Antibody Fv designs against a Bacillaceae gamma-glutamylcyclotransferase family protein

Target (residues unprefixed): MHKVFVYGTLRKGGTNEHYLKGASCISNQCWTFGELHDTGFGYPAIKQHPSFKVFGEIYEIDDEQLKLVDELEDYEEGRENNLYDRIKMTVYTNEGEEEVFVYLGRNQLFEKSCLVESGDWLKYLLGE

Starting Fv (heavy H:, light L:, each numbered sequentially): VH: QVQLVQSGAEVKKPGASVKVSCKASGYTFTNSYIHWVRQAPGQGLEYMGWINRQTGYTNYAQKFQGRVTMTRDTSISTVYMEVRRLRSDDTAVYYCATGPKGLEVWGQGTLVTVSS VL: DIVMTQSPSSLSASVGDRVTITCRASQNVRRWLHWYQHEPGKAPKLLIYAADNLEGGVTSRFSGSGSGTDFTLTISTLQPEDFATYYCLQANYDSLTFGGGTKVDIK

All structures were computed, and every reported effect came from a prediction about the interface rather than a measurement.

Mutant 1. H:T55R came out as a large loss for predicted binding against the starting design, the first template. In CDR-H2, H:T55 had hydrogen-bonded to Q48 and nestled against Q48, I87 and M89. The mutant could not be placed reliably, perhaps because a long, charged arginine did not fit this partly hydrophobic spot.

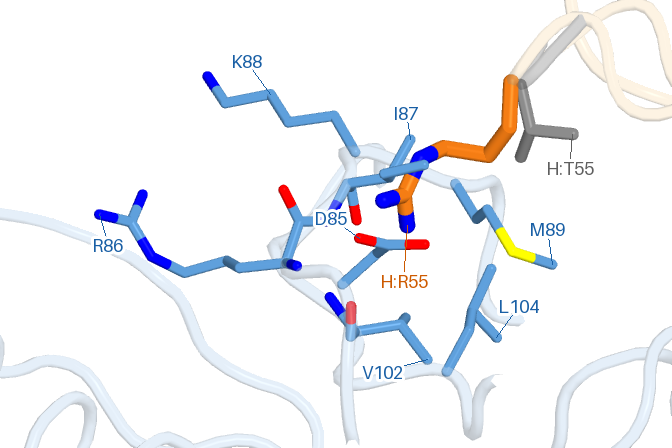
H:T55R laid onto the earlier design's pose near I87 and M89, with the old side chain gray, the new one orange and target residues blue. Only one of the repeated predictions is pictured each time, with dashes for its possible hydrogen bonds; some don't hold up in repeat predictions, and the text doesn't count them.

Mutant 2. With H:Y33S and L:Y93N, modelled binding was far weaker than the template's. The CDR-H1 tyrosine had lain against F33, Q48, H49 and P50 and hydrogen-bonded to the H49 backbone, while L:Y93 in CDR-L3 had bonded to H49 through its own backbone. No dependable pose emerged. Serine probably could not replace the broad H:Y33 ring, though neither swap was tested alone.

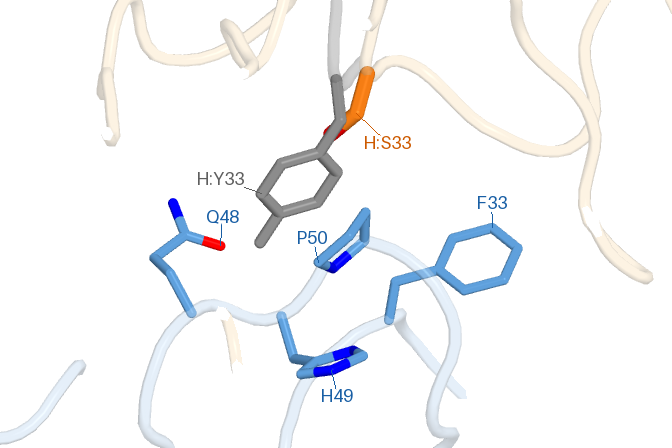
H:Y33S beside F33, Q48, H49 and P50.

Mutant 3. The H:N52S and L:N92R pair was dropped, with much poorer predicted binding. H:N52 in CDR-H2 had hydrogen-bonded to Q48, and the L:N92 backbone in CDR-L3 to H49. The pose became uncertain. Serine may have fallen short of Q48, or arginine may have disturbed its loop.

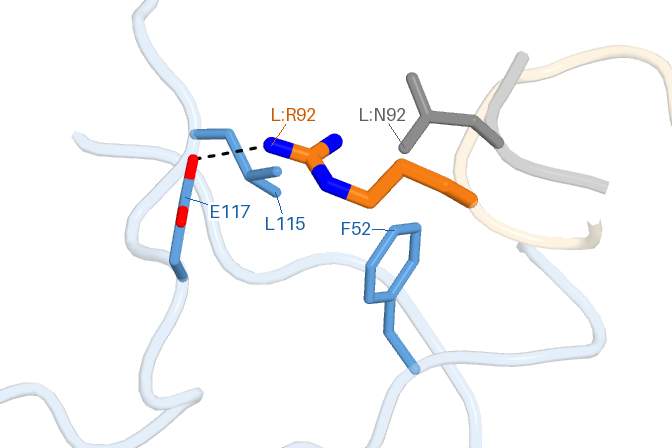
L:N92R near F52, L115 and E117.

Mutant 4. H:P100F was a gain for predicted binding and became the template. The CDR-H3 proline had touched only F33, whereas phenylalanine reached W31, F33 and Y92. Its ring likely covered more of this aromatic patch on the target's strands. H:T30 also picked up a hydrogen bond to E97.

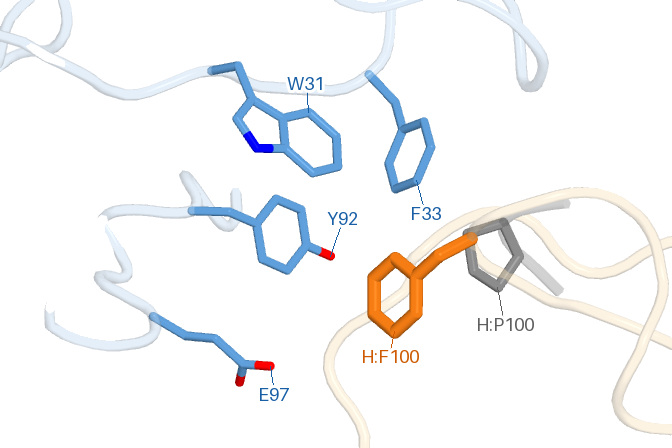
H:P100F with W31, F33, Y92 and E97.

Mutant 5. For H:Q54R, computed binding fell far below the template's. The CDR-H2 glutamine had rested on M89 and hydrogen-bonded to both the backbone and side chain of T90. Arginine kept the side-chain bond and formed salt bridges with E97 and E99, while L:R30 gained one with E117. However, the M89 contact, the T90 backbone bond and the bond from H:T30 to E97 disappeared. Exposed charge pairs apparently could not make up for the amide's close fit.

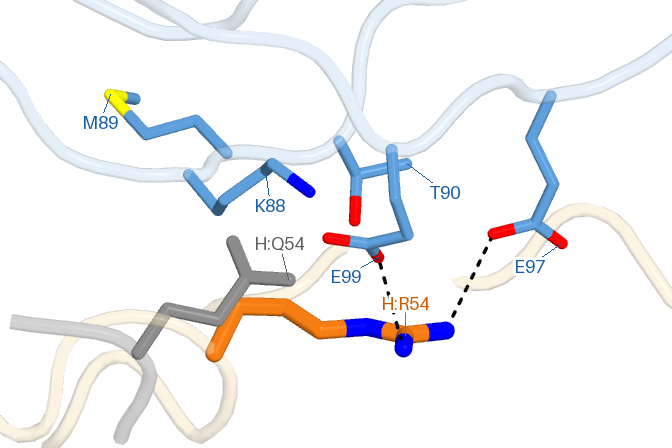
H:Q54R near M89, T90, E97 and E99.

Mutant 6. The H:N31I and L:Y93A pair was a keeper, predicted to bind better, and became the template. In CDR-H1, H:N31 had leaned on F33, but isoleucine only grazed Y92. L:A93 retained the backbone bond to H49, so that bond needed no tyrosine ring. The contacts did not explain the gain, and neither swap could be credited individually.

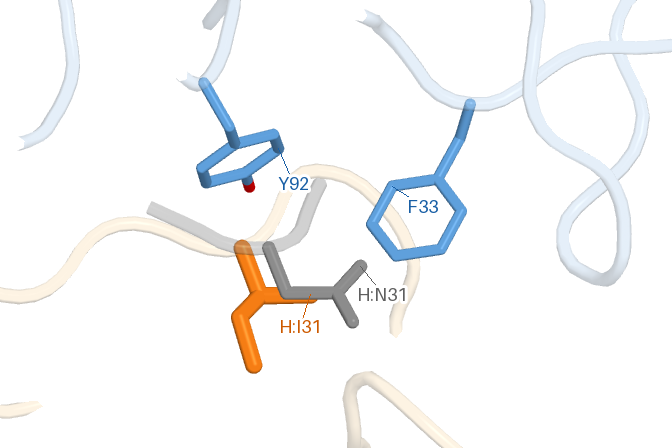
H:N31I beside F33 and Y92.

Mutant 7. The reversion H:F100P was a loss for modelled binding. Proline again touched F33 alone, giving up W31 and Y92. This supported the value of the aromatic ring in a second background, and H:F100 stayed.

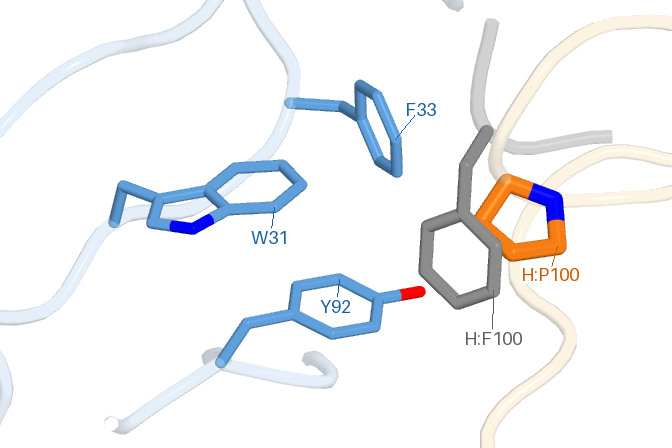
H:F100P facing W31, F33 and Y92.

Mutant 8. With H:T55S, predicted binding was stronger than the template's, and the swap was carried forward. Serine kept the Q48 hydrogen bond and the I87 contact but no longer pressed against Q48 or M89, while H:Y33 settled against Q48. Removing threonine's methyl group may have relieved crowding while preserving the useful hydroxyl.

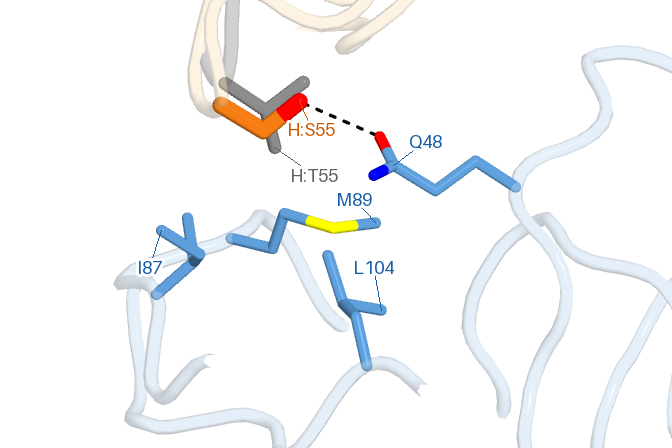
H:T55S among Q48, I87, M89 and L104.

Mutant 9. H:S55N was dropped, as it was expected to bind far worse. Asparagine kept serine's contacts and added a hydrogen bond to the K88 backbone. Nearby, H:T30 gained a bond to E97, H:Y57 reached I87, and H:Y33 traded its packing on Q48 for a hydrogen bond. Yet the backbone bond from H:T30 to T90 broke, as did the bond from H:Q54 to the T90 backbone. As with arginine, the side chain was probably too large, here loosening the hold on that strand.

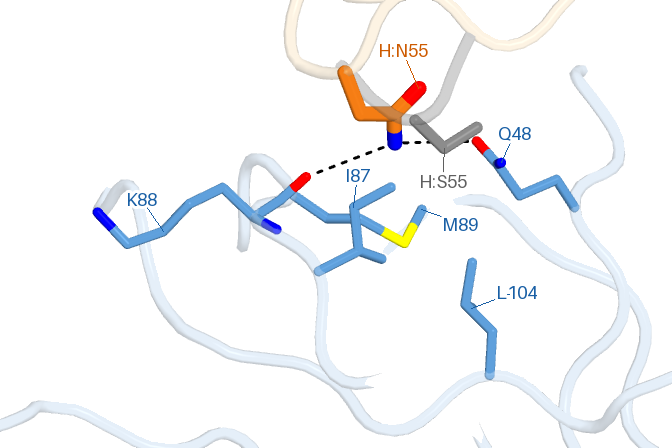
H:S55N near Q48, I87, K88 and M89.

Mutant 10. H:N52G amounted to a large loss for computed binding. The asparagine's bond to Q48 vanished, and glycine made no lasting contact. H:T30 also lost its backbone bond to T90, and H:S55 left I87. The amide likely both held Q48 and steadied CDR-H2, which would also fit the result with serine in mutant 3.

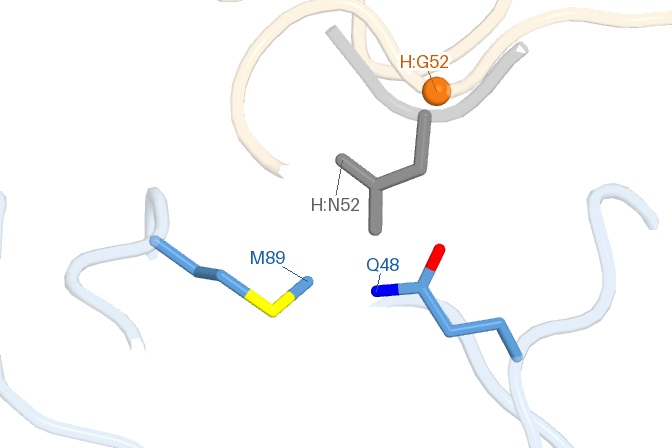
H:N52G near Q48 and M89.

Mutant 11. For H:T30F, predicted binding was on par with the template's, so threonine stayed. This CDR-H1 position kept its backbone bond to T90, added another to Y92 and laid its new ring against E97, while L:W32 lost contact with S51. The changes may have offset each other, or the side chain may matter little where the backbone does the bonding.

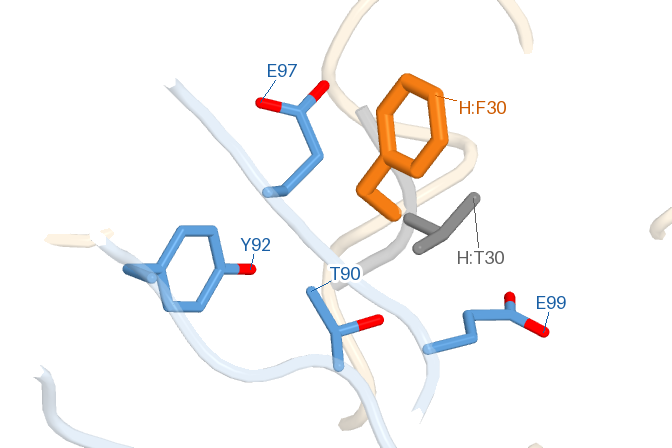
H:T30F with T90, Y92, E97 and E99.

Mutant 12. The H:F29W and L:R30Y pair was dropped for weaker modelled binding. Neither phenylalanine nor tryptophan at H:29 in CDR-H1 held a persistent target contact. In CDR-L1, L:R30 had lain against F52, whereas tyrosine merely brushed E117. Losing F52 was a plausible cause, but an effect of tryptophan on its own loop could not be excluded.

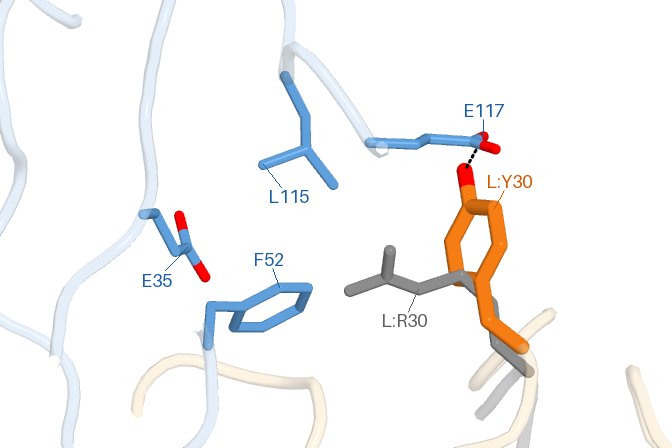
L:R30Y near E35, F52, L115 and E117.

Mutant 13. H:F29R was a non-event for predicted binding and was not retained. Neither residue engaged the target consistently, which probably explained why such a different side chain was tolerated.

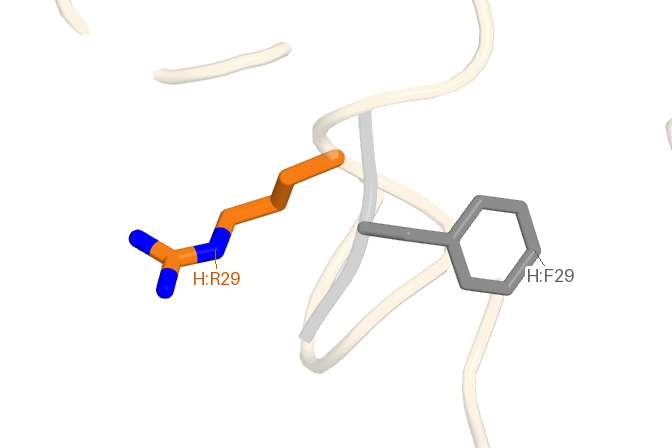
H:F29R, with the old binder laid onto the new pose and no target residue close enough to draw.

Mutant 14. With H:T30N and H:Y57E, computed binding was far weaker than the template's, and the pose shifted. H:N30 exchanged the backbone bond to T90 for bonds to Y92 and E97. In CDR-H2, H:Y57 had rested on Q48, which glutamate scarcely reached. H:Y33 and H:W50 also came away from Q48, and H:Y33 lost its bond to the H49 backbone. Removing the H:Y57 ring may have loosened the aromatic cluster around Q48, although the two swaps were not separated.

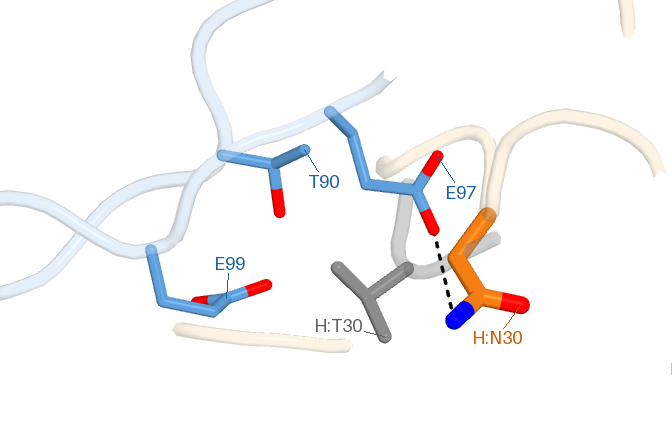
H:T30N beside T90, E97 and E99.

The best design overall was mutant 8, carrying H:N31I, H:T55S, H:P100F and L:Y93A. It had a confidently modelled interface and far better predicted binding than the start.

Final Fv: VH: QVQLVQSGAEVKKPGASVKVSCKASGYTFTISYIHWVRQAPGQGLEYMGWINRQSGYTNYAQKFQGRVTMTRDTSISTVYMEVRRLRSDDTAVYYCATGFKGLEVWGQGTLVTVSS VL: DIVMTQSPSSLSASVGDRVTITCRASQNVRRWLHWYQHEPGKAPKLLIYAADNLEGGVTSRFSGSGSGTDFTLTISTLQPEDFATYYCLQANADSLTFGGGTKVDIK

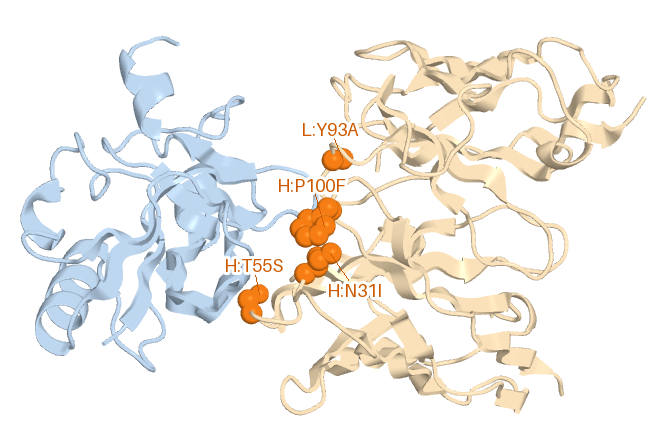
The final complex, with the target pale blue, the binder pale orange and side chains that differ from the start as orange spheres.

The predictions favored an aromatic ring at H:100 against W31, F33 and Y92, and a small hydroxyl side chain at H:55 beside Q48 and I87. They also favored neutral amides at H:52 for Q48 and at H:54 for T90. H:Y33, H:H35, H:W50 and H:Y57 cradled the Q48 to P50 loop, and their rings looked worth preserving, though none was changed alone. On the light chain, L:R30 and L:W32 covered F52, the backbone of L:91 to L:93 bonded to S51 and H49, and L:D94 paired with K47. Alanine sufficed at L:93, while H:29 tolerated arginine and H:30 phenylalanine. The models argued against enlarging H:55, shrinking H:52, and gaining salt bridges or hydrogen bonds at the expense of the backbone bonds with T90.